How does a binder grip a surface where greasy side chains sit right beside charged ones? The helices of the flagellar secretion chaperone FliS from Heliobacteriaceae pose this problem, since covering their hydrocarbon risks stripping water from charges that then need a partner. All structures and binding effects here are predicted, and none should be taken as an experimental result.

The target sequence is: MGGNQLSNADAYMTQKIMTSPPEELTTLLYDGALRFIKKGIVAIDEKNMLEAHQRIIRAQDIVIELMETLNMSQEISSQLMALYDFVLYCLVEGNVKKDKTHLNHAQELLQDMRDTWVEAIKQSRIQKTSPAPVNA

The starting nanobody, numbered sequentially rather than by an antibody scheme, is: DVQLVESGGGLVQAGGSLGLSCAASGTPTSNTTWGWYRQAPGKQREMVATSNRLGRTTYADSAKGRFTISRDNAKNTVYLQMNSLKPEDTAVYYCNYGPIVDPGLFEDYWGQGTQVTVSS

Predicted complex (target, then binder):
Amino acid sequence: MGGNQLSNADAYMTQKIMTSPPEELTTLLYDGALRFIKKGIVAIDEKNMLEAHQRIIRAQDIVIELMETLNMSQEISSQLMALYDFVLYCLVEGNVKKDKTHLNHAQELLQDMRDTWVEAIKQSRIQKTSPAPVNA
Amino acid sequence: DVQLVESGGGLVQAGGSLGLSCAASGTPTSNTTWGWYRQAPGKQREMVATSNRLGRTTYADSAKGRFTISRDNAKNTVYLQMNSLKPEDTAVYYCNYGPIVDPGLFEDYWGQGTQVTVSS
């Protein structure tokens, strides 16, 4: 397996990850999880329960990745961990029950967290002059 | 580039046991959920068991108490121990692995499946 198409995609994605700043990687994780939740909700509406399961499981995997990026020696990290724990709970419960109410709660909270993160990055860059990314 | 190969299927009498394994080739990561799924003739594929990166497992009601999923991240392998098998467990069993290729992107890999047949 592993044709040229898969190898080229892997190389492209590896290069993008290696050239992105750390704060952009976190934003990409938020966006990915949100996209998978949306796809899971659509799959439930379409009564494609295996597809819904797969999309929501991948959203859970991304939230677990976000949780593992936290440096728990930082003051804010305990609050962020609690928020991620609740998002993960909602994704697990929503997937088990195929319940869009829990999935919508996870989506709304994760969207708020993503927006807060993006604003924090924007304000950090206003306080210091950031060079334009060479490959961005 | 990941390829999944299931093994361990076969014919077994009701009440018997089988151990399935699924090995990933290539350079997979351990940052995703592995799963076992099955598809009986004329039915849709259904989840049997999952194991996430944190070690949390989830089982279908039909598998609880009889099946055990485990993973060996060092060998890039996931296992399904099936005990107290019933004719209703007859199906093709598939493993699934979805590594994070890029933040927010997955490639879902499925094996070709291994047949499990439980005779009464």

What happens with Y97R and D102F in the binder's CDR3? Tyr97 grazes the target's Arg58, and Asp102 has no lasting contact. By the score, the variant is far inferior to the starting design, and it cannot be placed reliably on FliS. Even residues with little contact may help shape a loop.

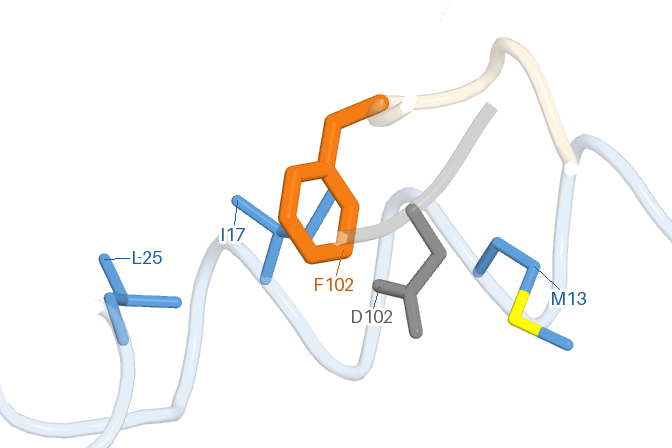
D102F on the earlier pose near target Met13, Ile17 and Leu25, with the old side chain gray, the new one orange and the target blue. Each close-up shows one of several predicted models, with close polar atoms joined by dashes; the description keeps to bonds found in a majority of the models.

How do T32V, T33R and F106Y fare? In CDR1, Thr32 and Thr33 hydrogen-bond to the target's Arg58 and Asp61, and Thr33 also rests on its Ile57. Phe106 in CDR3 lies against target Phe36. This step is far inferior by the score, with no dependable binding geometry. Removing both threonine hydroxyls and bringing a positive charge near target Arg58 could both be costly.

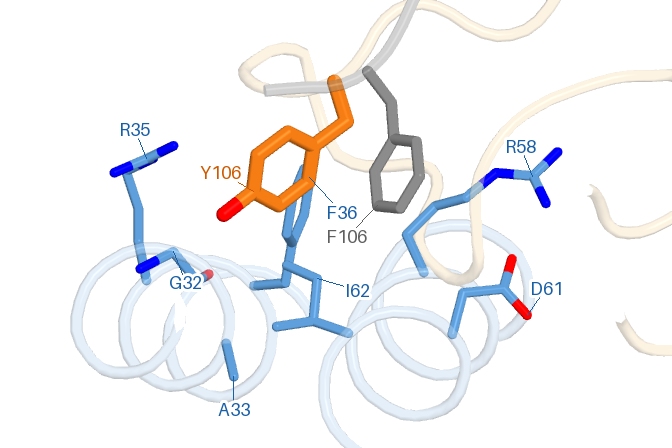
F106Y on the earlier pose, among target Arg35, Phe36, Arg58, Asp61 and Ile62.

What of T33K, G98D and D102Y? Thr33 bonds to the target's Arg58 and Asp61, Gly98 just reaches that arginine, and Asp102 has no steady partner. The score makes this variant far inferior, and its placement is uncertain. Lysine may be too long for the threonine's site, though all three substitutions are suspects.

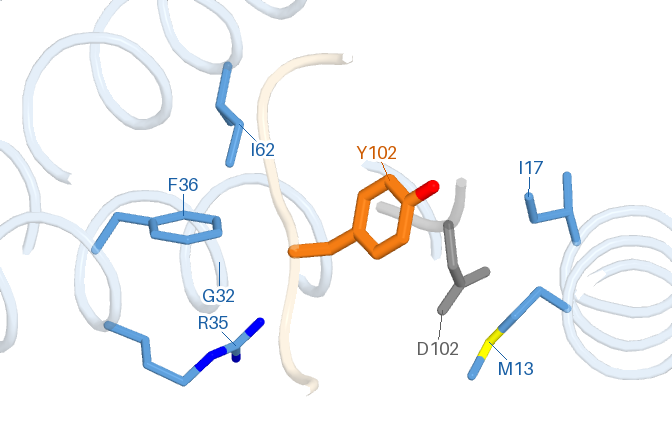
D102Y on the earlier pose, near target Met13, Ile17, Arg35 and Phe36.

Where do L54R, L105A and F106Y lead? Leu54 in CDR2 touches the target's Ile64, while Leu105 brushes target Phe36 and Phe106 leans on it. The result is far inferior by the score and lacks a trustworthy pose. Each substitution removes hydrocarbon or adds polarity opposite a nonpolar partner, which may explain the loss.

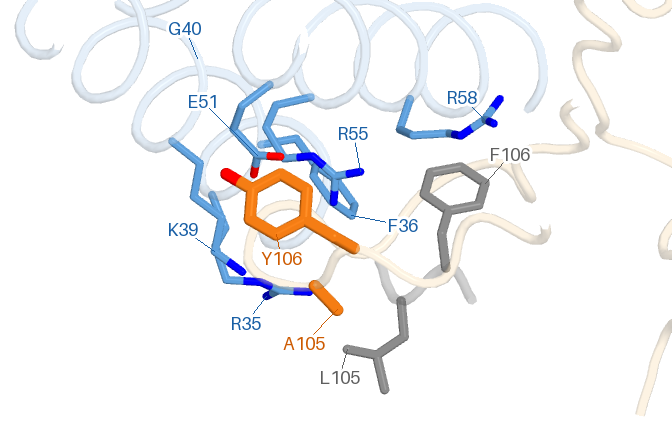
F106Y and L105A on the earlier pose, with target Arg35, Phe36, Arg55 and Arg58.

What follows from R53W, R56P and N96T? Arg53 forms a salt bridge with the target's Glu68, Arg56 touches its Val92, and Asn96 hydrogen-bonds to its Gln54 and Arg58. The score ranks the trio far inferior, and no convincing complex emerges. Tryptophan cannot supply the charge, proline constrains the backbone, and threonine may fall short of the asparagine's partners.

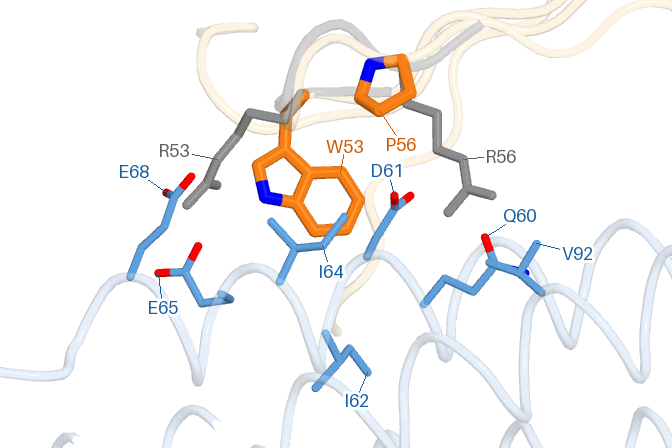
R53W and R56P on the earlier pose, near target Ile64, Glu68 and Val92.

How does the binder take L105F with D108G? Leu105 skims the target's Phe36, and Asp108 makes salt bridges to its Arg55 and Arg58. This pair is far inferior by the score, leaving the docking in doubt. Losing the carboxylate that balances those arginines is a plausible cause.

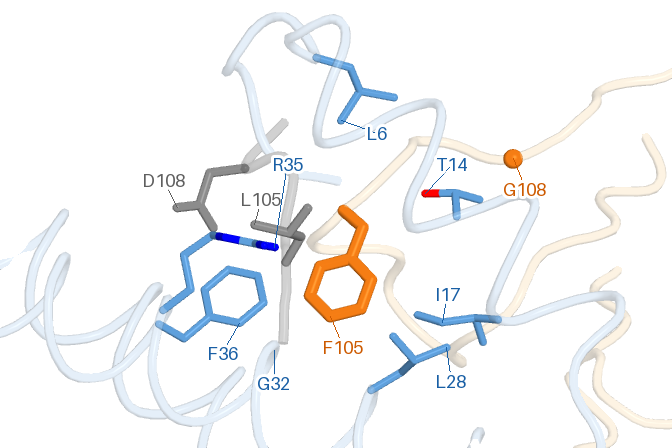
L105F and D108G, shown with target Ile17, Leu28, Arg35 and Phe36.

What about L54I, P103V and F106L, which all stay nonpolar? The original residues meet the target's Ile64, Ile17 and Phe36, respectively. By the score the variant is inferior, so the starting design remains the best design so far. Ile54 and Val103 keep the same partners, but Leu106 leaves Phe36 and only grazes target Asp10, which the binder's Leu105 now touches. The lost ring-to-ring contact may be the cost.

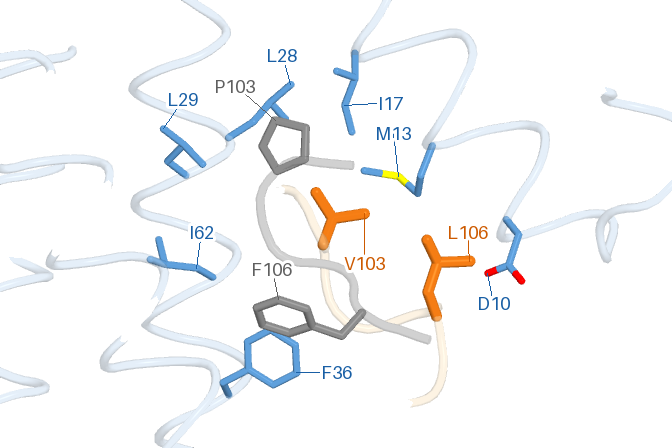
F106L and P103V, with target Asp10, Ile17 and Phe36.

What do D102L and E107Y do? Asp102 has no regular contact, and Glu107 has only a glancing one with the target's Leu6. The step proves far inferior by the score, with no settled pose. Every large residue tried at binder position 102 accompanies such a loss, suggesting limited room, although none is tested alone.

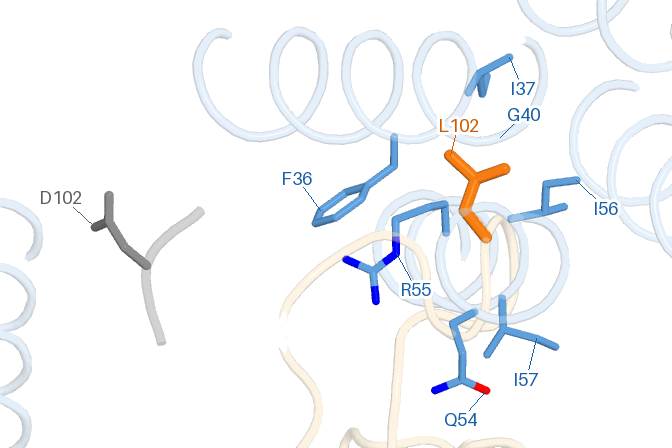
D102L on the earlier pose, with target Phe36, Gln54, Arg55 and Ile57.

How about R56I with D102S? Arg56 lies against the target's Val92, and Asp102 still lacks a partner. This variant is superior by the score and becomes the best design so far. Ile56 makes slight contact with target Leu88, and Ser102 settles against target Ile17. A small, neutral serine probably approaches that nonpolar surface more easily than a charged or bulky residue, but the substitutions share the credit.

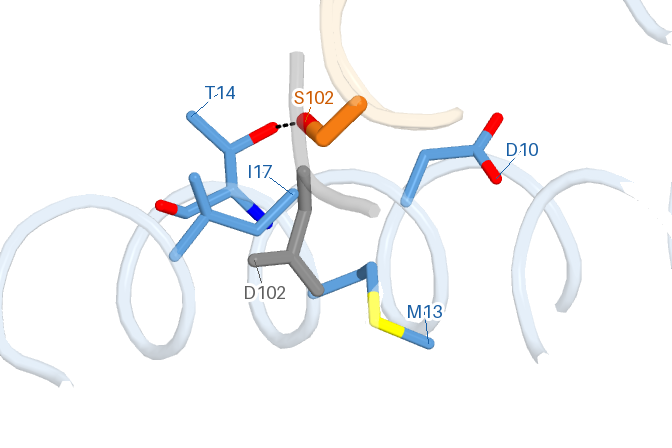
D102S beside target Asp10, Met13, Thr14 and Ile17.

What comes of adding P99K and G104A? Neither Pro99 nor Gly104 touches the target consistently. The score finds the pair superior, and both are carried forward. Lys99 also stays out of steady contact, whereas Ala104 meets the target's Leu29 and Ile62. Its methyl group may fill a small hydrophobic gap, though replacing the proline could also reshape the loop.

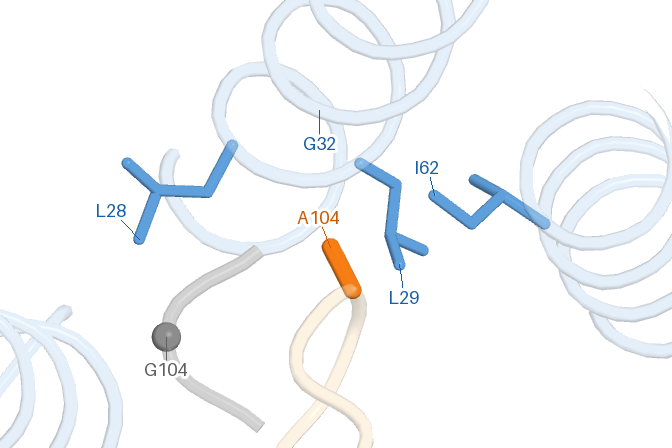
G104A near target Leu28, Leu29, Gly32 and Ile62, with the old binder laid onto the new pose.

How does this design respond to T33V, P103E and F106Y? Thr33 touches the target's Ile57 and hydrogen-bonds to its Asp61. Pro103 now rests on target Leu29, and Phe106 sits among target Phe36, Arg58, Asp61 and Ile62. The variant is inferior by the score and is set aside. Val33 keeps contact but loses the hydrogen bonds, and Glu103 puts a charge against target Leu25 and Leu28. Tyr106 bonds to Asp61 but gives up Phe36 and Ile62. New salt bridges from the binder's Arg53 to target Asp61 and Glu65 apparently cannot offset these mismatches.

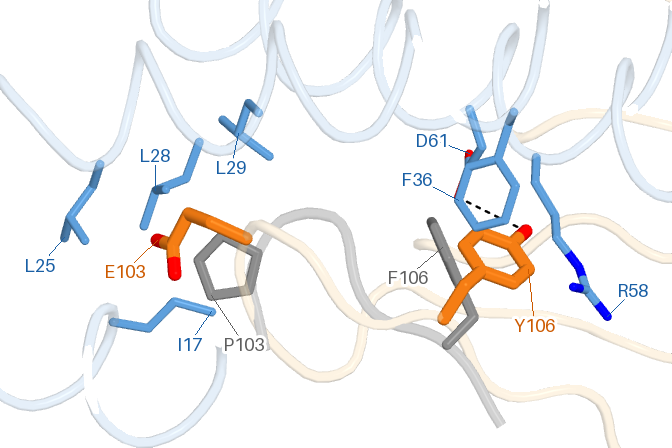
F106Y and P103E, with target Leu25, Leu28, Phe36, Arg58 and Asp61.

What changes with R53K and Y97R? Arg53 touches the target's Ile64 and pairs with its Glu68, while Tyr97 skims its Arg58. The two designs are about level by the score, and neither substitution is kept. Lys53 preserves the salt bridge, and Arg97 remains peripheral. Tolerance of Y97R here casts suspicion on D102F in the first step, although the background differs.

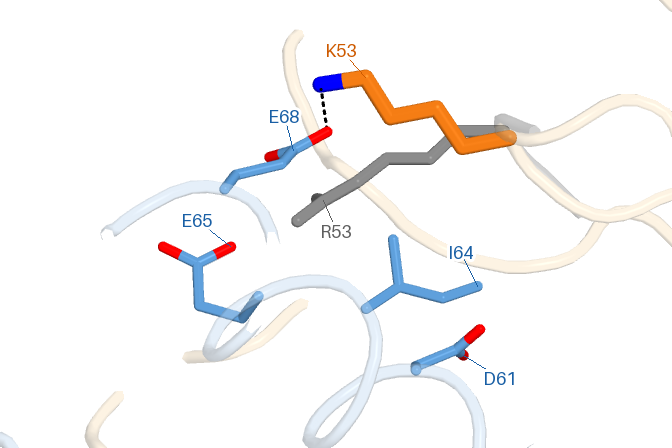
R53K, with target Asp61, Ile64, Glu65 and Glu68.

What is the effect of T33A with G98Y? Thr33 engages the target's Ile57 and Asp61, and Gly98 lies at the edge of its Arg58. By the score this is far inferior, and the binder's position becomes unclear. Alanine has no hydroxyl for Asp61, and tyrosine may crowd a spot suited to glycine.

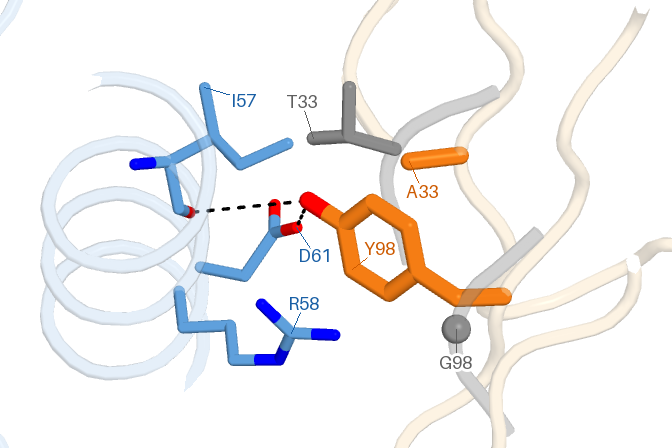
G98Y and T33A, near target Ile57, Arg58 and Asp61.

And T33V paired with Y109L? Thr33 bonds to the target's Asp61 through both backbone and side chain, while Tyr109 has no stable contact. The pair comes out far inferior by the score. Leu109 stays off the target, and Val33 touches target Ile57 and Asp61 without hydrogen bonding, even as the binder's Arg53 again gains salt bridges. Since valine nearly matches threonine in shape, the missing hydroxyl is the likeliest cause.

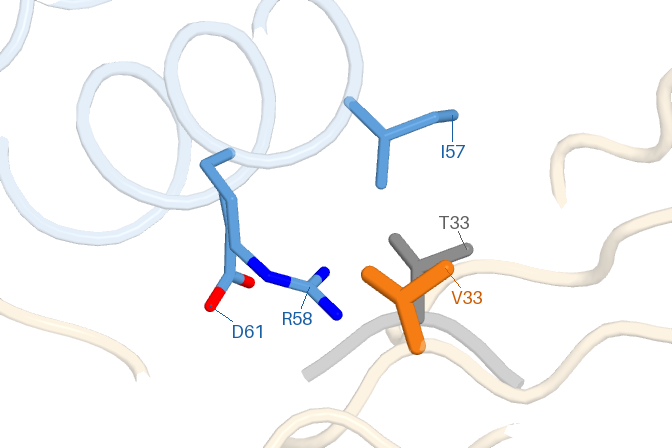
T33V against target Ile57, Arg58 and Asp61.

Do Y97I and Y109G make a difference? Tyr97 only brushes the target's Arg58, and Tyr109 has no steady partner. The score is essentially unchanged, and the best design so far stands. The replacements are just as peripheral, though the binder's Asp108 gains a hydrogen bond to target Gln54. Neither ring seems essential, which points further toward T33V in the previous step.

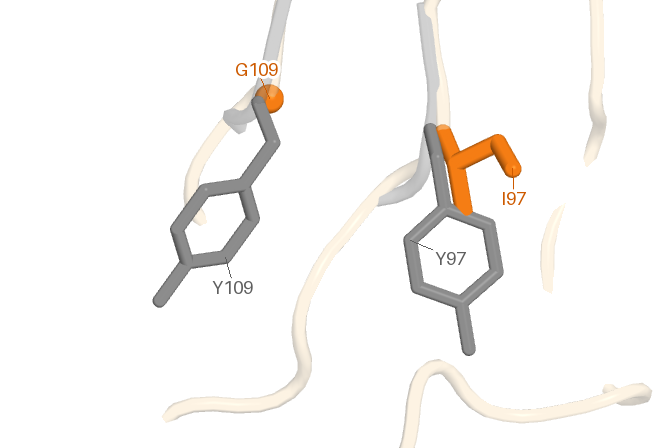
Y97I and Y109G, with the old binder laid onto the new pose and no target residue near enough to draw.

What results from R53K, T58V and L105G? Arg53 meets the target's Ile64 and Glu68, the binder's Thr58 touches target Val96, and Leu105 now has no lasting contact. The combination is superior by the score, and all three are kept. Lys53 retains the salt bridge, Val58 stays against Val96, Gly105 remains free, and the binder's Thr32 gains contact with target Asp61. Because R53K brings no gain alongside Y97R, the benefit may come from matching valine to valine or from shedding an unused leucine.

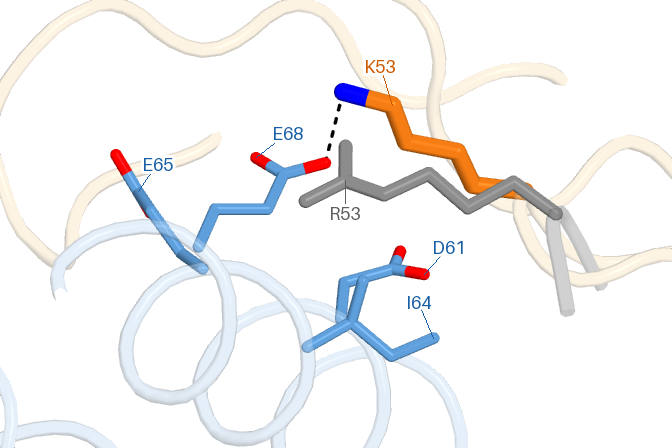
R53K beside target Asp61, Ile64, Glu65 and Glu68.

How do V101I and D108Y compare? Val101 grazes the target's Asp10, and Asp108 forms a salt bridge with its Arg58. The score rates this step far inferior. Ile101 makes no steady contact, and Tyr108 lies against Arg58 without balancing its charge. The binder's Tyr37 and Asn96 also lose their hydrogen bonds to target Gln54, suggesting that the aspartate supports a wider polar network.

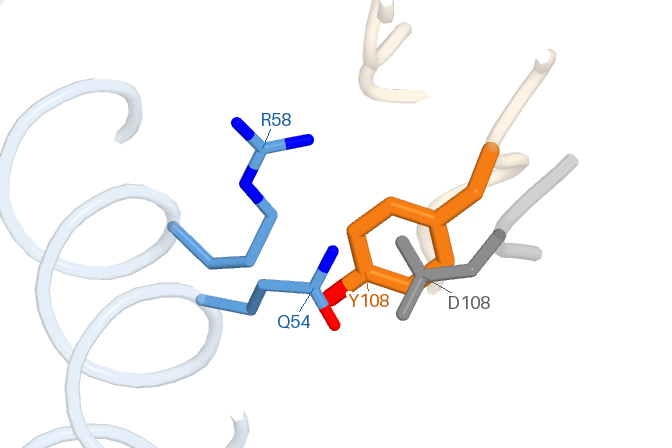
D108Y with target Gln54 and Arg58.

The best design overall carries R53K, R56I, T58V, P99K, D102S, G104A and L105G. It is far superior to the start by the score, and its interface is predicted with confidence.

Its sequence is: DVQLVESGGGLVQAGGSLGLSCAASGTPTSNTTWGWYRQAPGKQREMVATSNKLGITVYADSAKGRFTISRDNAKNTVYLQMNSLKPEDTAVYYCNYGKIVSPAGFEDYWGQGTQVTVSS

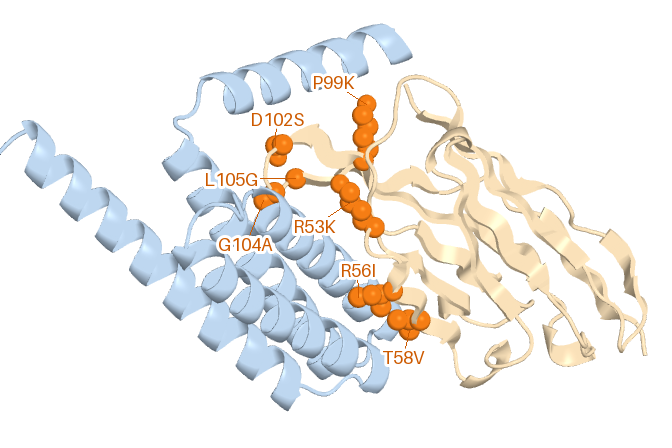
The final complex, with the target pale blue, the binder pale orange and side chains that differ from the start as orange spheres.

The predictions favor precise polar partners at the center of this site: the binder's Thr33 for target Asp61, Asp108 for target Arg58, Asn96 for target Gln54 and Arg58, and framework Tyr37 for target His53 and Gln54. Lysine or arginine at binder position 53 suits target Glu68.

Around these, they favor well-fitted nonpolar contacts: the binder's Leu54 on target Ile64 and Met67, Val58 on target Val96, Pro103 on target Ile17, Leu25, Leu28 and Leu29, and Phe106 on target Phe36 and Ile62. Small residues suit the neighboring positions, with Ser102 ending up against target Met13 and the Ala104 backbone bonding to target Arg35. Binder positions 97 and 109 appear tolerant.

Substitutions always come in groups here, so individual effects remain inferences. With that caution, the predictions argue against replacing the binder's Thr33, Phe106 or Asp108, adding bulk at its positions 98 or 102, or pushing a charge from position 103 into the target's leucines.